A phenylalanine on a helix of YtxJ, with a leucine beside it and glutamates nearby, offers a binder a greasy foothold amid charges. Our target is this bacillithiol system redox-active protein from Anoxybacillus, and our binders are a ranked series of nanobody variants. Every structure here is predicted, and every statement about binding is inferred from those models, with nothing measured.

The target sequence: MEKVETIEQFEQIFLSHRPFLFMKHSLTCPISHRAWLEFERFTNDFPHIRAYYLHVQHARPLSQHIAEALQVKHESPQVLWVTEQGVKWHASHWNVTYEQMKKATMSAS

The starting nanobody: QLQLVESGGGLVQAGGSMRLSCAASRNVFYLGVGWHRQAPGKQRELVAKIEFGRITYADSVKGRFTISRDNTKNTVYLQMNSLKVEDTAVYYCAARAYREGKYYWGQGTQVTVSS

Here is the predicted structure of the unmutated complex.
């Protein structure tokens, strides 16, 4: 999984690397730390699924840009499954789990 | 929500060229944007679309029309060359946000091609 810091980086990922998982991770929130462990475990088990993340505290313009571009209300922690056909799944807070990411990414779109 | 404003229509002689513009109130990078047209007494038909890196043209306009976008101006263009009388129609810009299935429509711009 790769860290994304700029709007320009996200734009290139959106054009060329769909489908992908994208996580908004808060560095200071215990709920986000648990969600990060779920995200890390999932991406380690499924390395063929492209996965990206930002740190909310370090990338606020990017975080806002993503919410506006994809029309998904900003939350943290938050994970989005971004596909050629739209955001097919997203989850926030306690709903960011290994099993939910597996269900979303292994489903037909 | 999403507002679309067409411009550039008017009267043109057959064989001529014209460029239509569709200005969007949101970033066109993340929109599927298309041009549709409706001639008197006919159904509205897709002319061209640019959707997340893919471009599609109707068979009747291939090689004559070109769709493009300028992300810095939030604008999508339709360049129309080698115009024919049968291209006469009201041209509508239509767009949908990446996540949404709902289409938003502009008010339309008249294109009239005279012989």
């Amino acid at each position: 999984m790769e860290k994304v810091e700029t709007i320009e980086q996200f734009e290139q990922i959106f054009l060329s690397h769909r489908p992908f998982l994208f996580m908004k991770h808060s560095l200071t929130c215990p709920i986000s730390h648990r969600a990060w462990l779920e995200f890390e475990r999932f991406t380690n088990d499924f390395p063929h699924i492209r996965a990206y993340y930002l740190h909310v505290q370090h990338a606020r313009p990017l975080s806002q840009h993503i919410a506006e571009a994809l029309q998904v209300k900003h939350e943290s922690p938050q994970v989005l499954w971004v596909t050629e056909q739209g955001v097919k799944w997203h989850a926030s807070h306690w709903n960011v789990t290994y099993e939910q990411m597996k269900k979303a990414t292994m489903s037909a779109s | 929500q999403l507002q679309l404003v067409e411009s550039g229509g008017g009267l043109v002689q057959a064989g001529g060229s014209m460029r239509l513009s569709c200005a969007a109130s949101r970033n066109v990078f993340y929109l599927g944007v298309g041009w549709h047209r409706q001639a008197p007494g006919k159904q509205r038909e897709l002319v061209a679309k640019i959707e997340f890196g893919r471009i599609t043209y109707a068979d009747s306009v291939k090689g004559r029309f070109t769709i493009s976008r300028d992300n810095t101006k939030n604008t999508v263009y339709l360049q129309m060359n080698s115009l024919k009388v049968e291209d006469t129609a009201v041209y509508y810009c239509a767009a949908r946000a990446y996540r949404e299935g709902k289409y938003y429509w502009g008010q339309g711009t008249q294109v009239t091609v005279s012989s």

Numbering runs sequentially along each chain, not by an antibody scheme. At the start, all three binding loops meet that target phenylalanine, Phe14: CDR1 through Phe29 and Tyr30, CDR2 through Phe52, and CDR3 through Tyr98. This nanobody is the current lead until a design beats it.

What does A97E, which puts an acid into CDR3, do? Predicted binding is essentially unchanged. Ala97 only grazes the target's Gln71, and the glutamate finds no lasting partner, so the swap is not kept.

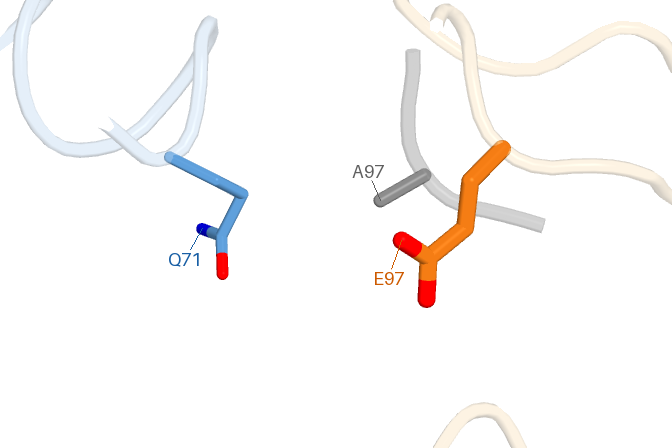
A97E beside target Gln71, with the old side chain in gray, the new one in orange and the target in blue. In every panel, a dashed line is a polar contact in that particular model; the text goes by what most predictions agree on, which may be fewer bonds.

How about an acid in CDR2, with T56D? Predicted affinity stays about level. Neither threonine nor aspartate makes steady contact with the target here, which probably explains the indifference.

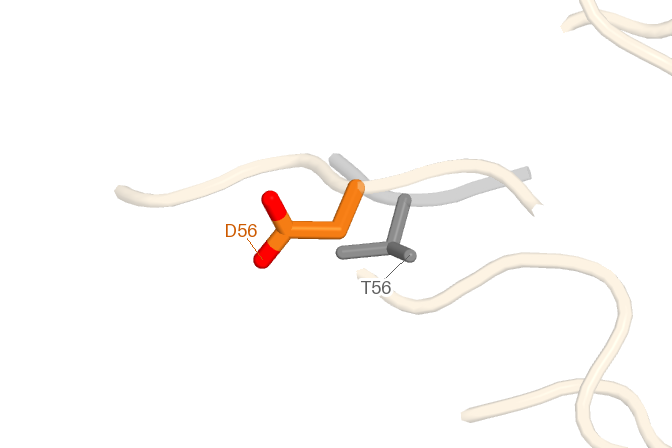
T56D, with no target residue near enough to draw.

What happens when CDR1 takes two swaps, R26T/Y30L? The design is expected to be a weaker binder. Arg26 merely brushes the target's Gln71, whereas Tyr30 lies against Phe10, Phe14, His65 and Ala69 and hydrogen-bonds to His65. The variant cannot be placed reliably. Losing the tyrosine's ring and hydroxyl is a plausible cause, but the swaps are not separated.

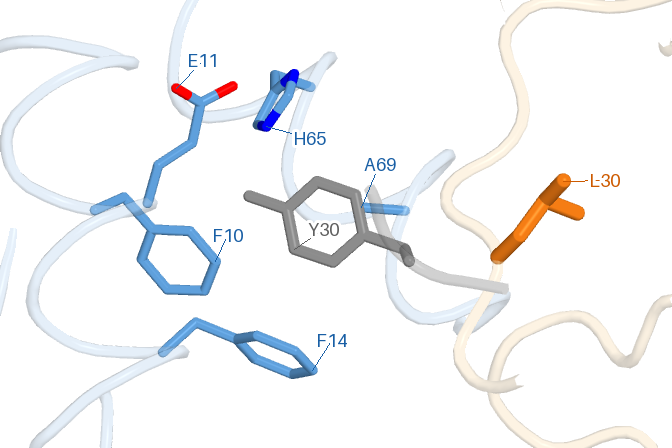
Y30L laid onto the earlier pose, among target Phe10, Glu11, Phe14, His65 and Ala69.

How does F52Q, trading a CDR2 ring for an amide, fare? Predicted affinity decreases. Phe52 rests on the target's Phe14, with a backbone hydrogen bond to Arg18, while the glutamine design has no dependable pose. Glutamine has the same backbone, so the lost nonpolar ring is the likelier explanation.

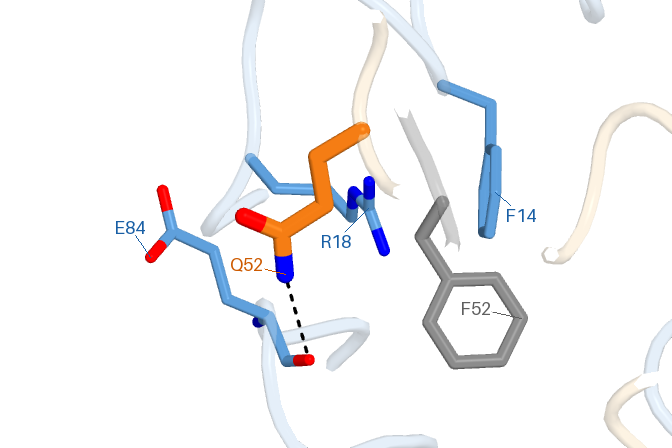
F52Q with target Phe14, Arg18 and Glu84.

And N27H, which brings an imidazole into CDR1? It underperforms in silico. Asn27 only skims the target's His65, and the variant's placement is uncertain, so the contacts do not explain the loss.

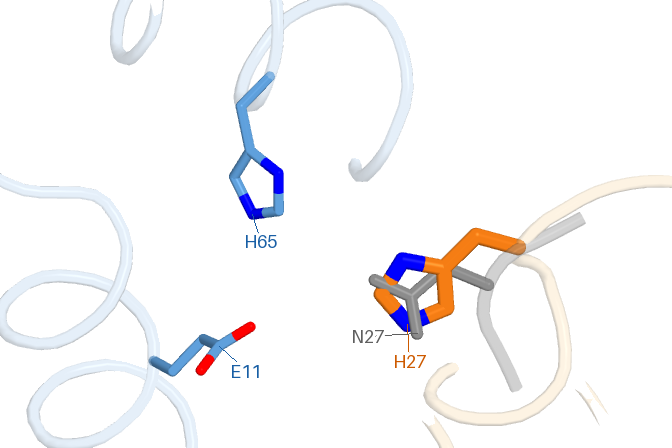
N27H laid onto the earlier pose, near target Glu11 and His65.

What follows when F29L replaces a CDR1 ring with a branched chain? Predicted binding is improved, and this design becomes the current lead. Leu29 touches the same target residues as Phe29: Glu11, Phe14 and Leu15. The smaller hydrophobe may fit this helix more comfortably, though the contacts alone do not show why.

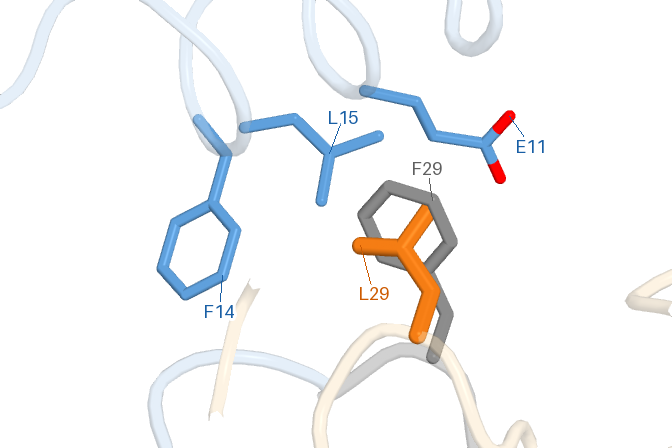
F29L against target Glu11, Phe14 and Leu15.

With Leu29 in place, what does G53P do in CDR2? Predicted affinity decreases sharply. Gly53 has no regular target partner, and the proline design cannot be positioned with confidence. Proline restricts the backbone, so it may distort the loop beside Phe52.

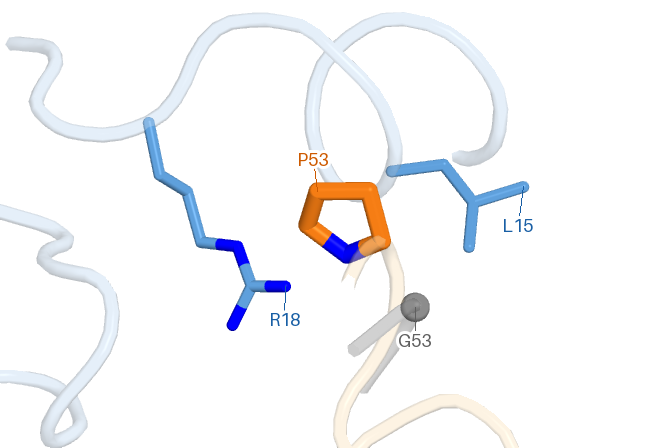
G53P near target Leu15 and Arg18.

What about leucine at the same spot, G53L? This swap is computed to be unfavorable, though less severely. A glycine with no steady contact gives way to a bulky hydrophobe, and no trustworthy pose emerges. Perhaps leucine costs the loop flexibility and offers nothing in return.

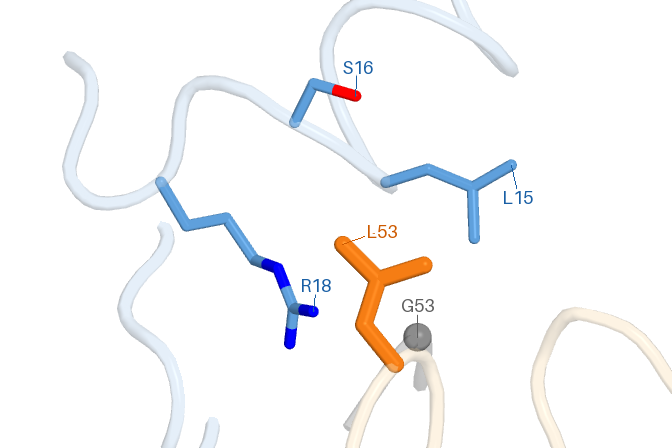
G53L near target Leu15, Ser16 and Arg18.

Does shortening a CDR3 acid, E100D, make a difference? Predicted affinity increases, and Asp100 joins Leu29 in the current lead. Glu100 lightly touches the target's Gln71. Asp100 has no steady contact, but the binder's neighboring Arg99 now settles against Gln71. The benefit may be indirect, with the shorter acid making room.

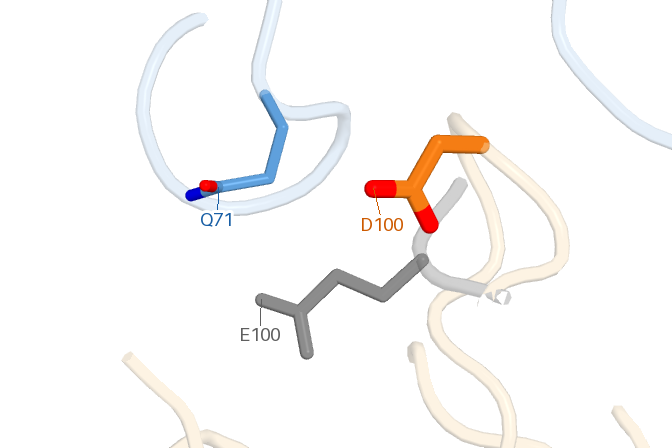
E100D beside target Gln71.

What do arginines in both CDR1 and CDR2, L29R/G53R, bring? The design is expected to be a much stronger binder and takes over as the current lead. The pose shifts. Arg29 gives up leucine's contacts with the target's Glu11, Phe14 and Leu15 and just reaches Glu68. Where Gly53 grazed Leu15, Arg53 lies along the target's Glu8 and forms a salt bridge with Glu11.

Elsewhere, the binder's Tyr30 leaves Phe10 and Phe14 and trades its hydrogen bond to His65 for one to Glu68, while the binder's Glu51 comes to rest on Leu15. Charge pairing could explain why position 53 accepts arginine but not leucine or proline, although neither swap is tested alone.

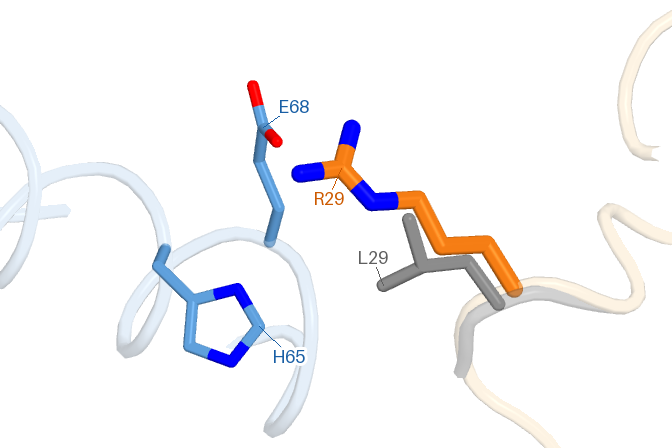
L29R near target His65 and Glu68, with the old binder laid onto the new pose.

How does this arrangement respond to E51S in CDR2? Predicted binding is greatly reduced. Glu51 leans on the target's Leu15, and the serine design yields no convincing pose. Serine is probably too short to preserve that contact, and it also removes a charge.

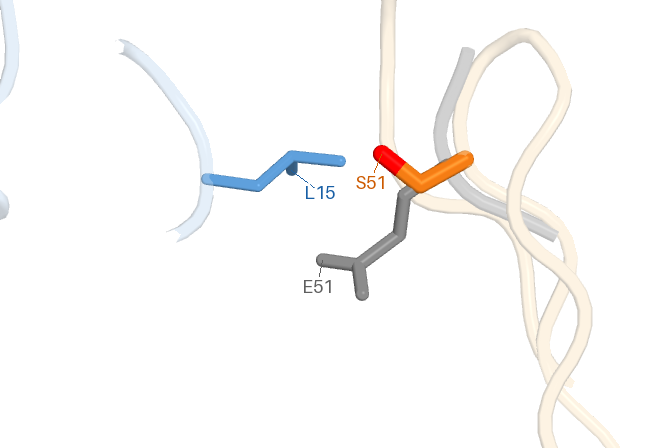
E51S laid onto the earlier pose, beside target Leu15.

What if both CDR1 and CDR2 change, with Y30P/F52N? The pair is computed to be strongly unfavorable. In the current lead, Tyr30 meets the target's Glu68 and Ala69, and Phe52 nestles among Glu11, Phe14, Leu15, His65 and Ala69. The variant's position is unresolved. Asparagine may leave that hollow underfilled, proline may bend CDR1, or both.

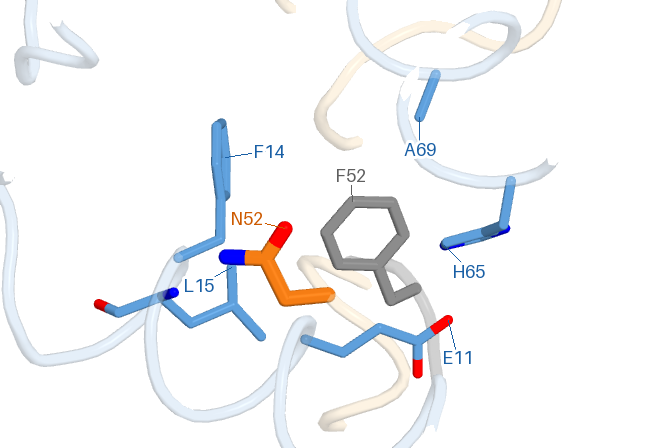
F52N laid onto the earlier pose, among target Glu11, Phe14, Leu15, His65 and Ala69.

Where does E51F, adding a ring to CDR2, land? It underperforms badly in silico. Phenylalanine might seem a natural replacement for Glu51 against the target's Leu15, yet the model cannot settle on a pose. Since both a small polar residue and a large hydrophobe lose, glutamate's shape or charge probably matters.

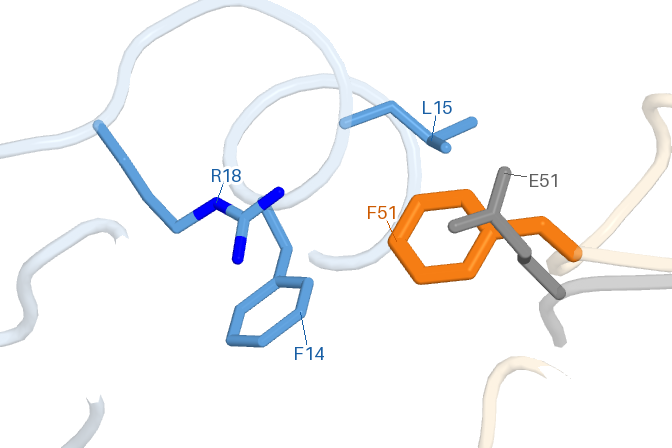
E51F with target Phe14, Leu15 and Arg18.

What comes of R26K/Y30D in CDR1? Predicted binding is reduced. Neither arginine nor lysine at 26 holds on to the target. Asp30 keeps tyrosine's contact with the target's Ala69 but loses the packing and hydrogen bond with Glu68. An acid near that glutamate may be repelled, though the paired swap leaves the cause open.

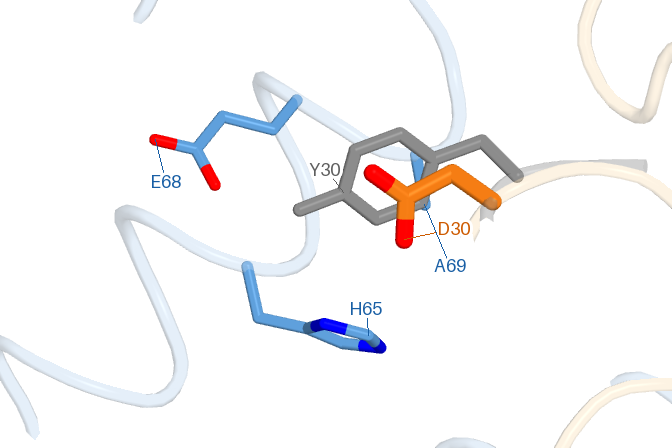
Y30D with target His65, Glu68 and Ala69.

And what of Y30L on its own? It outperforms the current lead in silico and is carried forward. Leu30 gives up the hydrogen bond to the target's Glu68 and sits against Ala69 and Gln71, while the binder's Arg99 loses its packing against Val87. A compact hydrophobe seems to suit this spot. The earlier design containing Y30L also carried R26T and came before the pose shifted, so either difference could explain the reversal.

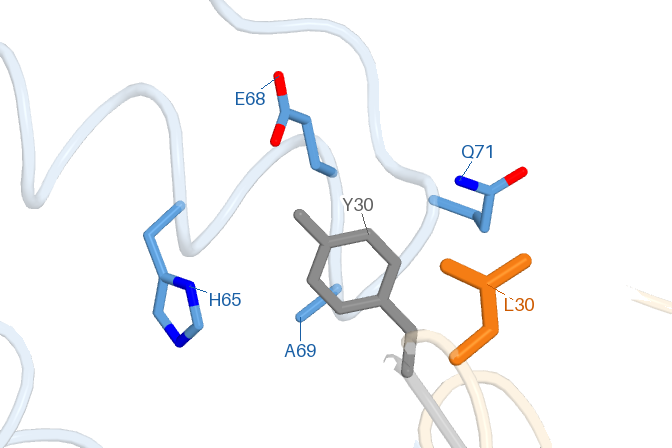
Y30L with target His65, Glu68, Ala69 and Gln71.

What happens if F52N/D100F removes a ring from CDR2 and adds one to CDR3? Predicted affinity decreases steeply. The nanobody adopts a different pose, in which Phe100, unlike the aspartate that brushed the target's Gln85 and Gly86, lies against Glu68. Asn52 retains none of Phe52's contacts. This fits the other losses at 52, without isolating that swap.

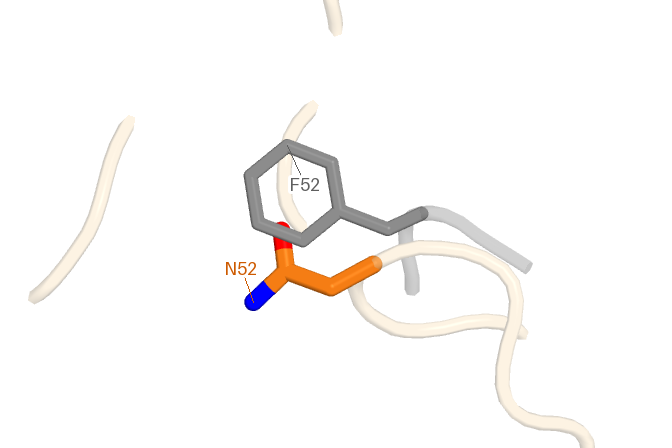
F52N with the old binder laid onto the new pose and no target residue near enough to draw.

The best design overall carries F29R/Y30L/G53R/E100D and is expected to be a far stronger binder than the start, with a confidently predicted interface.

Its sequence: QLQLVESGGGLVQAGGSMRLSCAASRNVRLLGVGWHRQAPGKQRELVAKIEFRRITYADSVKGRFTISRDNTKNTVYLQMNSLKVEDTAVYYCAARAYRDGKYYWGQGTQVTVSS

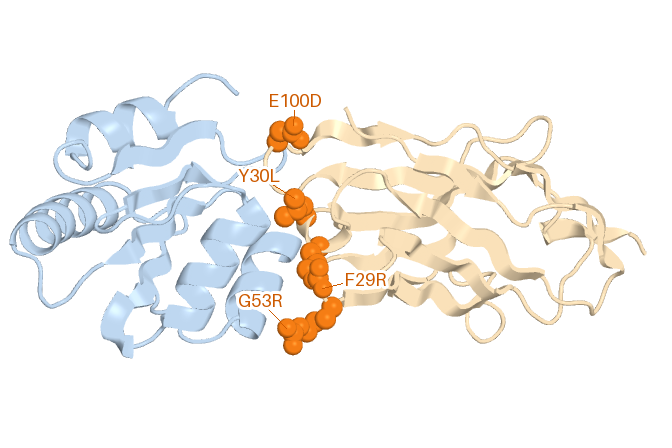
The whole final complex, with the target in pale blue, the binder in pale orange and side chains that differ from the start as orange spheres.

So what does this target want from a binder? The predictions favor an aromatic ring at binder position 52, seated among the target's Phe14, Leu15, His65 and Ala69. Beside it they favor glutamate at 51 against Leu15 and, in company with Arg29, arginine at 53 pairing with the target's Glu8 and Glu11. In this pose they prefer leucine at 30, and the shorter acid is retained at 100.

Unvaried binder residues complete the modelled interface. Arg54 hydrogen-bonds to the target's Ser16, Arg96 forms a salt bridge with Glu84 despite nearby Arg18, and Tyr98 covers Phe14. Arg99 lies along the target's Leu70, Gln71 and Val72 and hydrogen-bonds to the backbone of Val87. The predictions disfavor polar amides at 52, serine or phenylalanine at 51, proline or leucine at 53, histidine at 27 and, judging only from paired swaps, proline or aspartate at 30.